Q: The target is a PHP domain-containing protein: MGLYLYETHLHTKEASACSYMTGAEQVRLYKEAGYAGIIVTDHFFNGNTAICNDLTWEERVDLFCKGYENAKKEGDKIGLSVFFGWETNYKATEFLIYGLDKEWIKNHPEMLNWTIEEQYYQIHKAGGFVVHAHPFRIRPYIKEIRLFPDLVDAVEIYNVGNRNIDFDKKAAEYAKKHNLPTTAGTDAHGLEPERSGMGFSKPLNSIHDFIENIKARDYKLIMNM

The starting binder is a nanobody: ELQLVESGGGLVQAGGSLTVSCAASGRTDNIVYEGWSRQAPGKERELVAGIFTDGITNYADTVKGRFTISRDNAKNTLYLQMNSLKPEDTAMYYCAALKRLSRLYWRTYWGQGTQVTVSG

Predicted structure:
């Protein structure tokens, strides 16, 4: 019994250029691994997207959501919860957005032009939740660590994709310093060396249950020691 | 401990065929997904093909129709049949197995790799 385990940071082949697994394939993998659910968080159009930019906004959003929709359809079929989010990018600094849906995105074509302050304001106004993803990851394409402790709701303090525990330790220290709730995720693209996520004492019925549990700090982080 | 050992790599002419094998030994219980990845010099490792416990398979777009993954459960051996090989298929090929270690924890195990070189 114990915990109901959820993946919080996951990419699909349909929407993220870096992923080798479709939404449906990710669902099958996580069901076999005994998870209760996943949250699809594909790279948005300002990140490492698989979606062409020579389409209308509505067409791009429809394609962007296919990874989630394919995952949801498979999850309903085989018994895995699937929720929706995305990973937005600001000059190589990334944020996971939860709690908003396809229709909200369709109504906000200006979101690609938002400052970080406007991003936080607009998402919060709509009831969404902003997580600073892997804030201390260092890569050749990440030239600068940018921190916004007043413009996020939580910090991802463990990310399997970091592949360096020092990055995770710095994220944990940062979250503690600013008294922010924390998340953990795999950054799943294919065959990662292990899986991460968050455990809850009860199954989640919606993305809003996920958000409320994080706000209440009622969770366990699943981290590789 | 689960151990994976690849074999069958080698040099082959473009348009040719090759089968690579991955023998699993040790603690082989609770494997939930098996696959092949490859890494060419200077490139990132990429998933090539995989197979779930119920036999459903998946393939990278670059190999669909040319490569076939299969599993012999009696021998605990995973196979990758590679047909119509191209120079861009040249890479170190790694076997991977995703094993559930507990209700809340799972891990991917990798073999040492076997080199496939496609010339011409």
């Amino acid at each position: 019994m114990g915990l109901y385990l959820y993946e919080t940071h996951l990419h699909t082949k349909e929407a993220s250029a870096c992923s080798y697994m479709t939404g449906a394939e990710q669902v099958r993998l996580y069901k076999e691994a005994g998870y209760a659910g996943i949250i699809v968080t594909d790279h948005f159009f300002n990140g490492n997207t698989a979606i062409c930019n020579d389409l209308t906004w509505e067409e791009r959003v429809d394609l962007f959501c296919k990874g989630y929709e394919n995952a949801k359809k498979e999850g309903d079929k085989i018994g895995l919860s699937v929720f929706f989010g995305w990973e937005t990018n600001y000059k190589a600094t990334e944020f996971l957005i939860y709690g908003l849906d396809k229709e909200w995105i369709k109504n906000h074509p200006e979101m690609l032009n938002w400052t970080i302050e406007e991003q936080y304001y607009q998402i919060h106004k709509a009831g969404g939740f902003v997580v600073h993803a892997h804030p201390f990851r260092i890569r050749p394409y990440i030239k600068e660590i940018r921190l916004f402790p007043d413009l996020v709701d939580a910090v991802e303090i463990y990310n399997v994709g970091n592949r360096n525990i020092d990055f995770d330790k710095k994220a944990a220290e940062y979250a503690k310093k600013h008294n922010l709730p924390t998340t953990a995720g795999t950054d799943a693209h294919g065959l990662e060396p292990e899986r991460s996520g968050m455990g809850f004492s009860k199954p989640l019925n919606s993305i809003h249950d996920f958000i409320e549990n994080i706000k209440a700090r009622d969770y366990k982080l699943i981290m590789n020691m | 401990e689960l151990q994976l050992v690849e074999s069958g790599g080698g040099l082959v002419q473009a348009g040719g065929s090759l089968t690579v094998s991955c023998a699993a030994s040790g603690r082989t219980d609770n494997i939930v997904y098996e696959g092949w990845s490859r890494q060419a010099p200077g490139k990132e490792r990429e998933l090539v093909a995989g197979i779930f416990t119920d036999g459903i398979t998946n393939y990278a777009d670059t190999v669909k129709g040319r490569f076939t993954i299969s599993r012999d459960n009696a021998k605990n051996t995973l196979y990758l049949q590679m047909n119509s090989l191209k120079p861009e298929d040249t890479a170190m090929y790694y076997c991977a197995a995703l094993k559930r270690l507990s209700r809340l924890y799972w891990r991917t195990y990798w073999g040492q790799g076997t080199q496939v070189t496609v010339s011409g």

Where do they meet?

A: The site spans a helical stretch of the target from Glu25 to Ala33, a hydrophobic patch around Leu3 and Leu5, and loops around Tyr20 and Leu191 to Arg195. The nanobody uses all three CDR loops and some framework. Numbering is sequential along each chain, with no antibody scheme. All structures and binding outcomes here are computed predictions, not measurements.

Q: Call the best design so far the parent. What do the binder replacements F52R in CDR2 and R100Q in CDR3 do?

A: Predicted binding is greatly reduced. In the parent, Phe52 rests against target Arg28 and Leu29, and Arg100 against target Ala33. The variant has no reliable pose. Arg52 may repel target Arg28, but the two replacements cannot be separated.

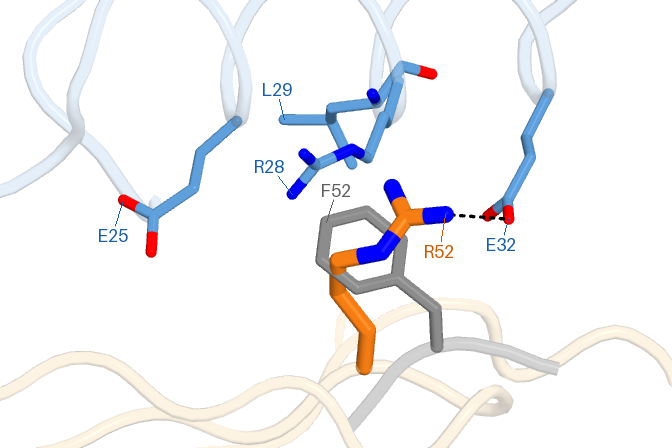
F52R is shown with the old side chain gray, the new one orange, and target Glu25, Arg28, Leu29 and Glu32 blue. These views use one predicted model apiece and draw its polar contacts as dashes; the description keeps to bonds found in a majority of the models.

Q: What about F52E with W106Y in CDR3?

A: Computed binding goes down sharply, and the binder cannot be placed with confidence. The parent's Trp106 lies among target Leu29, Tyr30, Ala33, Tyr35 and Arg195. Tyrosine may fill that space less well, while Glu52 would bring charge beside the target's nonpolar Leu29.

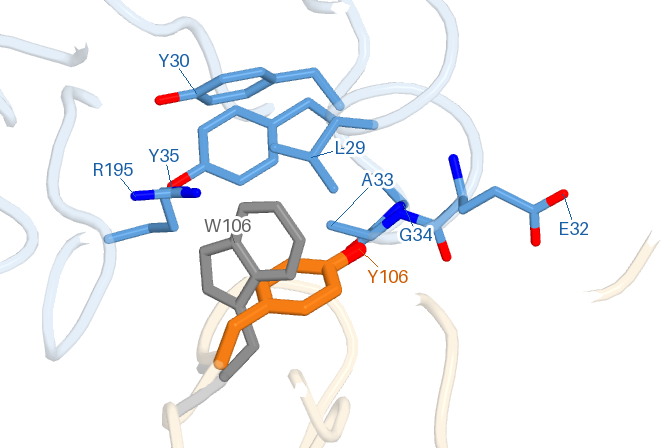
W106Y is overlaid on the parent's pose near target Leu29, Ala33, Tyr35 and Arg195.

Q: And A96Y with L104V, both in CDR3?

A: This pair is computed to be strongly unfavorable, with no dependable pose. Ala96 only grazes target Leu191, and a tyrosine might not fit there. Leu104 covers target Leu3 and Leu5, which the shorter valine may struggle to reach.

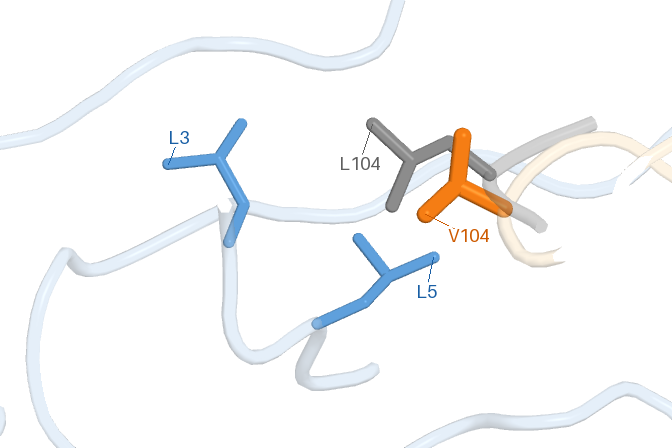
L104V is overlaid on the parent's pose beside target Leu3 and Leu5.

Q: How do R103S and L104F in CDR3 fare?

A: Predicted affinity increases greatly, and this becomes the parent. Arg103 hydrogen-bonds to the target backbone at Met1 and Leu3, whereas Ser103 just brushes Leu5. Phe104 keeps target Leu3 and Leu5 and adds Ile222, suggesting that a ring covers this hydrophobic patch more fully. Binder Trp106 also trades target Tyr30 for Leu5 and a hydrogen bond to the Ala33 backbone. The gain belongs to the pair.

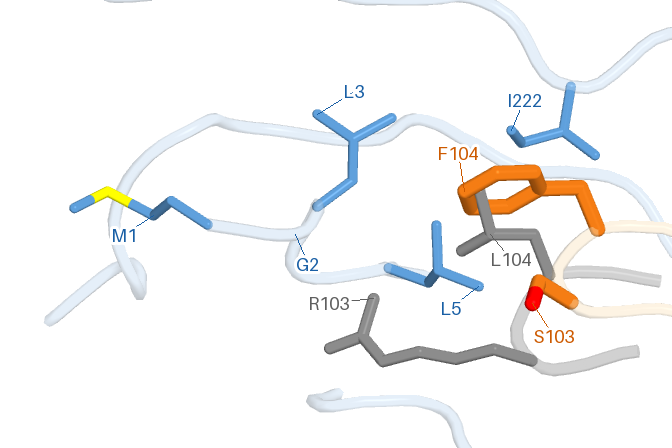
L104F and R103S appear with target Met1, Leu3, Leu5 and Ile222.

Q: What about V32I in CDR1 with I56V in CDR2?

A: Predicted binding is improved, so both are carried forward in the new parent. Ile32 keeps valine's contact with target Glu32 and, one carbon larger, also reaches Ala33. Val56 still lies against target Arg28, and binder Arg100 gains a hydrogen bond to the target's Ala33 backbone. A closer fit to the helix may explain the gain.

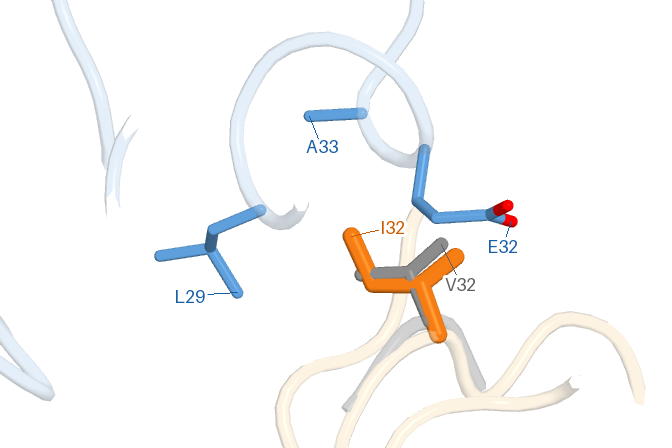
V32I is shown beside target Leu29, Glu32 and Ala33.

Q: What happens with I32V and F52V?

A: The variant is much less likely to bind, by the model, and its pose is uncertain. The parent's Phe52 spans target Glu25, Arg28 and Leu29, probably too broad a surface for valine. Val32 may also give up target Ala33.

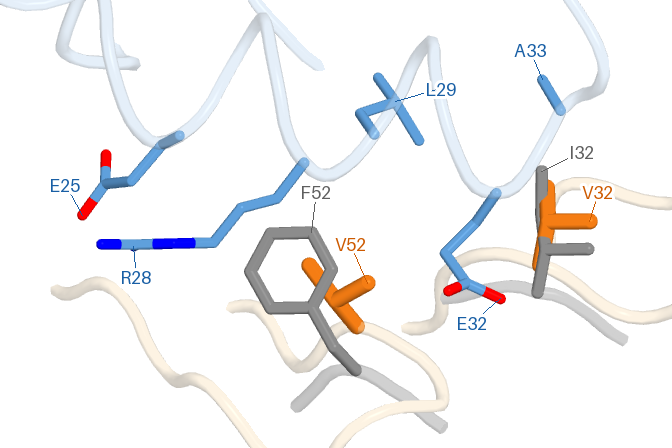
F52V and I32V appear with target Glu25, Arg28, Leu29, Glu32 and Ala33.

Q: And N58K in CDR2 with S103F?

A: Predicted affinity decreases steeply. The parent's Asn58 hydrogen-bonds to target Glu25, while Ser103 hardly meets the target. Lysine could be too long despite its complementary charge, or phenylalanine too bulky, but there is no reliable pose to tell.

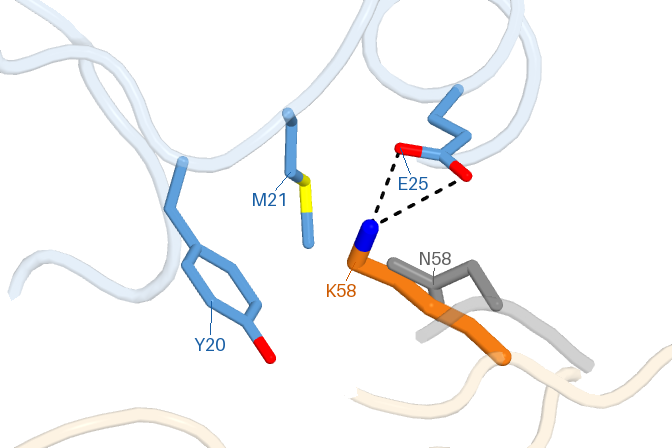
N58K is shown near target Tyr20, Met21 and Glu25.

Q: What if N58K comes with T53Y, also in CDR2?

A: Computed binding again goes far down, without a settled pose. Two hydrogen bonds are at risk, from Thr53 to target Glu32 and from Asn58 to target Glu25. Short polar side chains may suit these acids better than large ones.

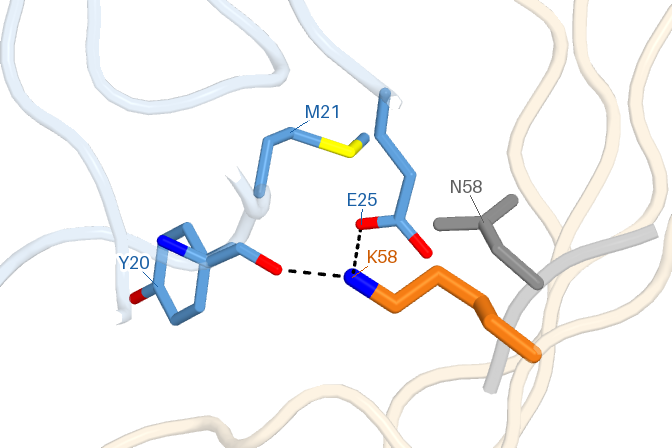
N58K in this variant appears with target Tyr20, Met21 and Glu25.

Q: How does the round with I32D and T53R turn out?

A: Predicted binding is greatly reduced, and no trustworthy pose emerges. Asp32 would replace nonpolar packing with a negative charge beside target Glu32. Arg53 could attract that glutamate, but may be too long to reproduce threonine's hydrogen bond.

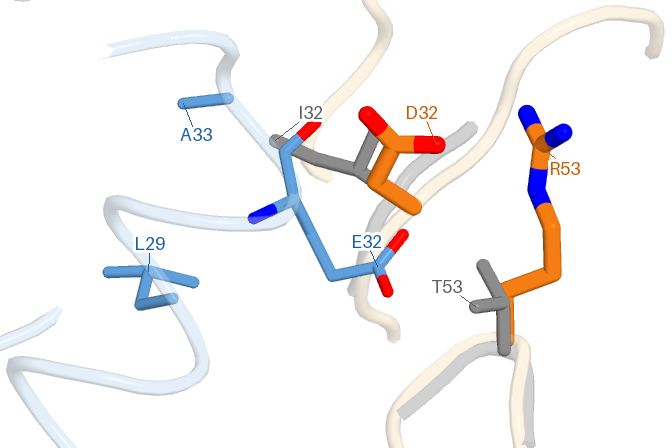
I32D and T53R are overlaid on the parent's pose by target Leu29, Glu32 and Ala33.

Q: What about Y105D and T108W in CDR3?

A: Together they are computed to be highly unfavorable. Tyr105 leans on target Asn224, whereas Asp105 finds no steady partner. Trp108 still touches target Leu191 and Pro193, but exchanges threonine's hydrogen bonds to the Glu192 and Pro193 backbone for one to Leu191. The binder's Tyr33 and Leu47 also lose contacts, suggesting a wider shift in fit.

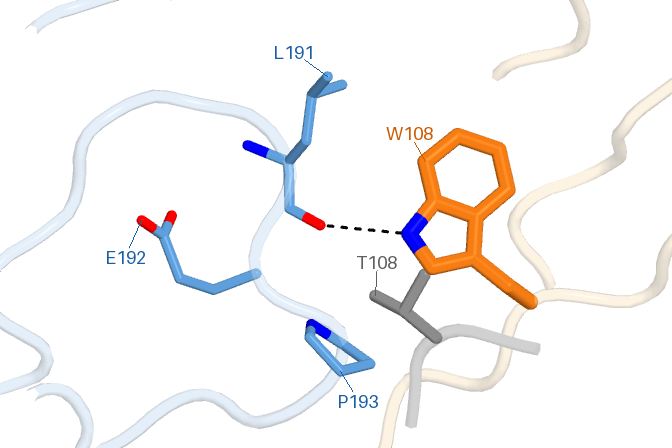
T108W is shown against target Leu191, Glu192 and Pro193.

Q: And F104N with T108Y?

A: Predicted affinity decreases greatly, leaving the pose unresolved. Polar asparagine seems a poor match for target Leu3, Leu5 and Ile222, which Phe104 covers. Tyrosine, like tryptophan, may be too bulky to preserve Thr108's hydrogen bonds along the target loop.

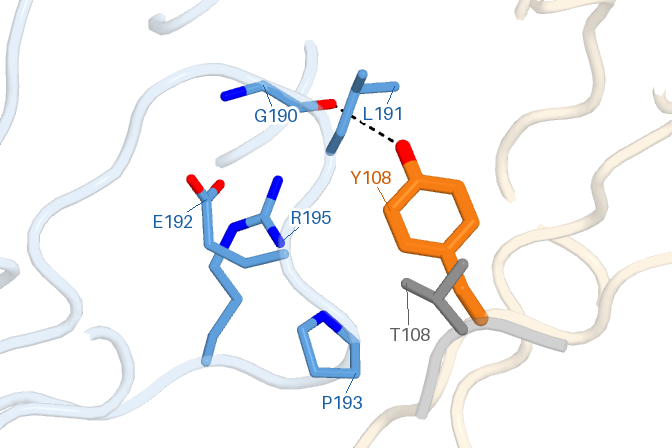
T108Y appears with target Leu191, Glu192, Pro193 and Arg195.

Q: What do I32V and W106A do?

A: Computed binding goes down. Val32 loses target Ala33. Ala106 gives up tryptophan's contacts with target Leu5, Ala33 and Tyr35, making only a backbone hydrogen bond with Arg195. The hydrogen bonds from binder Thr53 and Asn58 also disappear, so the effect seems to reach CDR2.

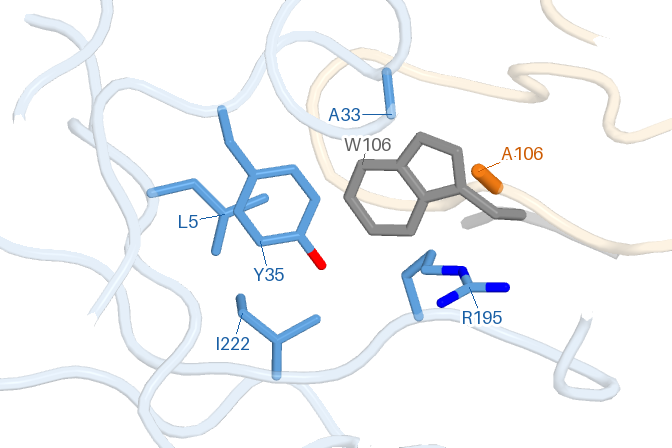
W106A is shown among target Leu5, Ala33, Tyr35 and Arg195.

Q: How about Y105G with W106I?

A: By the model, this variant is far less likely to bind. Gly105 loses target Asn224 and may loosen the loop. Ile106 touches target Leu29, Ala33 and Arg195, but misses Leu5 and Tyr35 and has no ring NH to donate a hydrogen bond. Binder Thr53 also loses its bond to target Glu32.

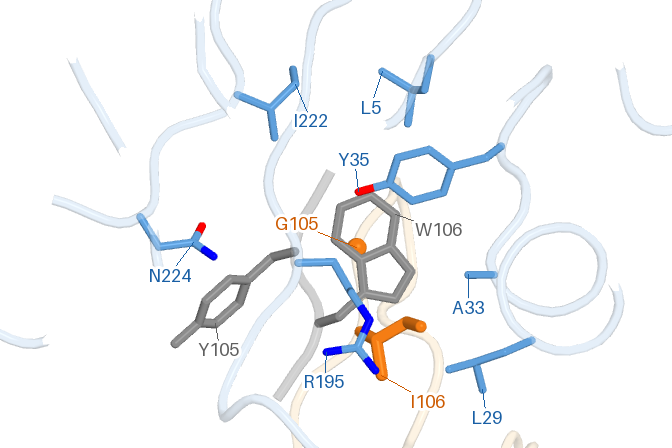
W106I and Y105G appear with target Leu29, Ala33, Tyr35, Arg195 and Asn224.

Q: And I32V with W106P?

A: Predicted binding is sharply reduced. Pro106 retains target Leu5, Tyr35 and Arg195, but both replaced residues lose Ala33, and binder Thr53, Asn58 and Arg100 lose hydrogen bonds. Proline may distort CDR3. New salt bridges from framework Glu44 to target Arg139 and Arg163 apparently do not compensate.

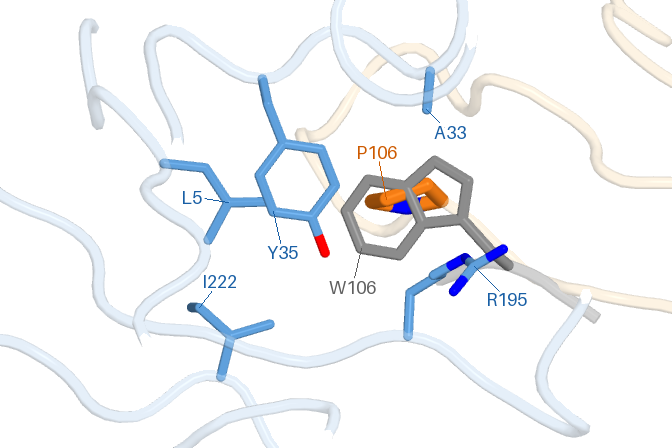
W106P is shown among target Leu5, Ala33, Tyr35 and Arg195.

Q: What comes of F52Q and D54E in CDR2?

A: Computed binding goes down a long way. Gln52 hydrogen-bonds to the target's Glu25 backbone and still touches Arg28, but loses Leu29. Asp54's salt bridge with target Arg28 is gone, and the longer Glu54 sits near target Glu32, where repulsion is likely. Keeping a charge does not guarantee keeping its partner.

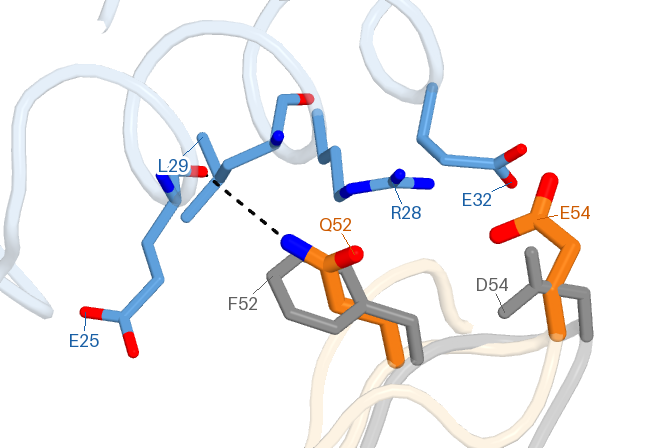
F52Q and D54E appear with target Glu25, Arg28, Leu29 and Glu32.

Q: What about S103R with W106M?

A: Predicted affinity decreases. Arg103 gains a hydrogen bond to the target's Leu3 backbone. Met106 preserves packing against target Ala33, Tyr35 and Arg195, but loses Leu5, and neither it nor binder Arg100 bonds to the Ala33 backbone. Hydrophobic bulk seems to replace only part of tryptophan's role.

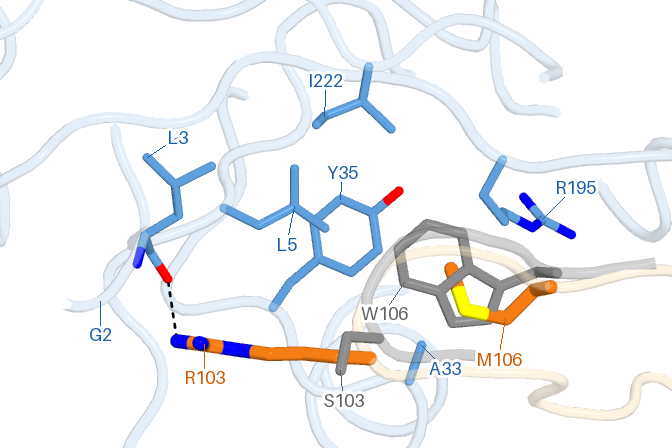
W106M and S103R are shown with target Leu3, Leu5, Ala33, Tyr35 and Arg195.

Q: And S103R with T53S?

A: Predicted binding is essentially unchanged, and the parent stays. Ser53 keeps a hydroxyl and the hydrogen bond to target Glu32, while Arg103 only skims target Gly2, Leu3 and Leu5. This suggests that the choice between serine and arginine at binder position 103 matters little.

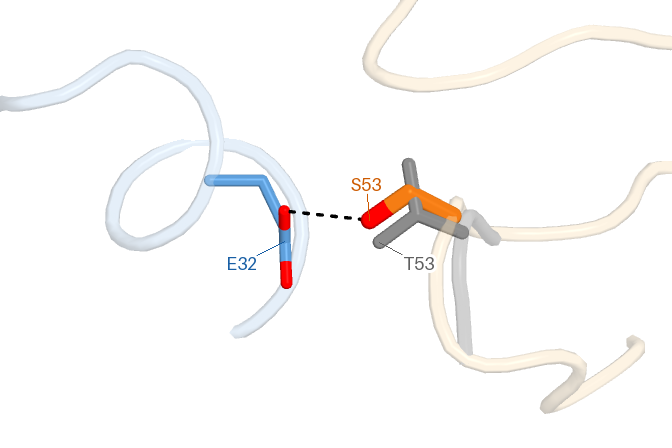
T53S is shown beside target Glu32.

Q: Which design is best overall?

A: The one carrying V32I, I56V, R103S and L104F, with a confidently modelled interface and greatly improved predicted binding over the start: ELQLVESGGGLVQAGGSLTVSCAASGRTDNIIYEGWSRQAPGKERELVAGIFTDGVTNYADTVKGRFTISRDNAKNTLYLQMNSLKPEDTAMYYCAALKRLSSFYWRTYWGQGTQVTVSG

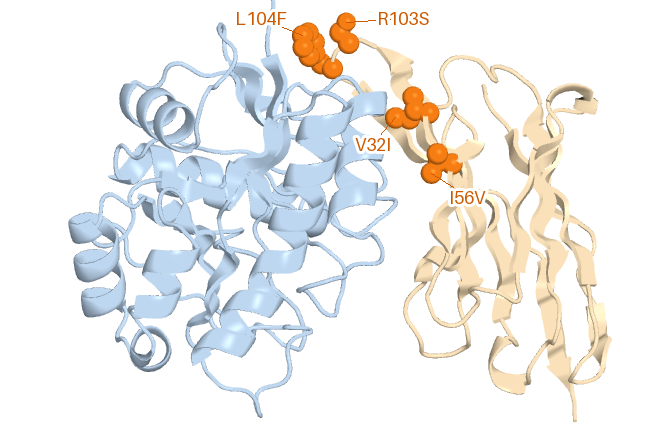
The whole final complex shows the target in pale blue, the binder in pale orange, and side chains differing from the start as orange spheres.

Q: What does this target want from a binder?

A: The predictions favor aromatic side chains at three binder positions: Phe52 against the target helix, Phe104 on target Leu3, Leu5 and Ile222, and Trp106, which both packs and hydrogen-bonds at target Ala33. Ile32 and Tyr105 add packing, while the binder's Tyr33, Leu47 and Trp110 cover the target loops around Met21 and Leu191.

They also favor short polar side chains: a hydroxyl at position 53 for target Glu32, Asp54 for target Arg28, Asn58 for target Glu25, and Thr108 along the target backbone at Glu192 and Pro193.

Predicted binding is reduced in variants that replace Phe52 or Trp106, shrink position 104 or 105, put an acid at 32, lengthen Asp54, or put large side chains at 53, 58, 96 or 108. Because the replacements come in pairs, each single-position preference remains an inference.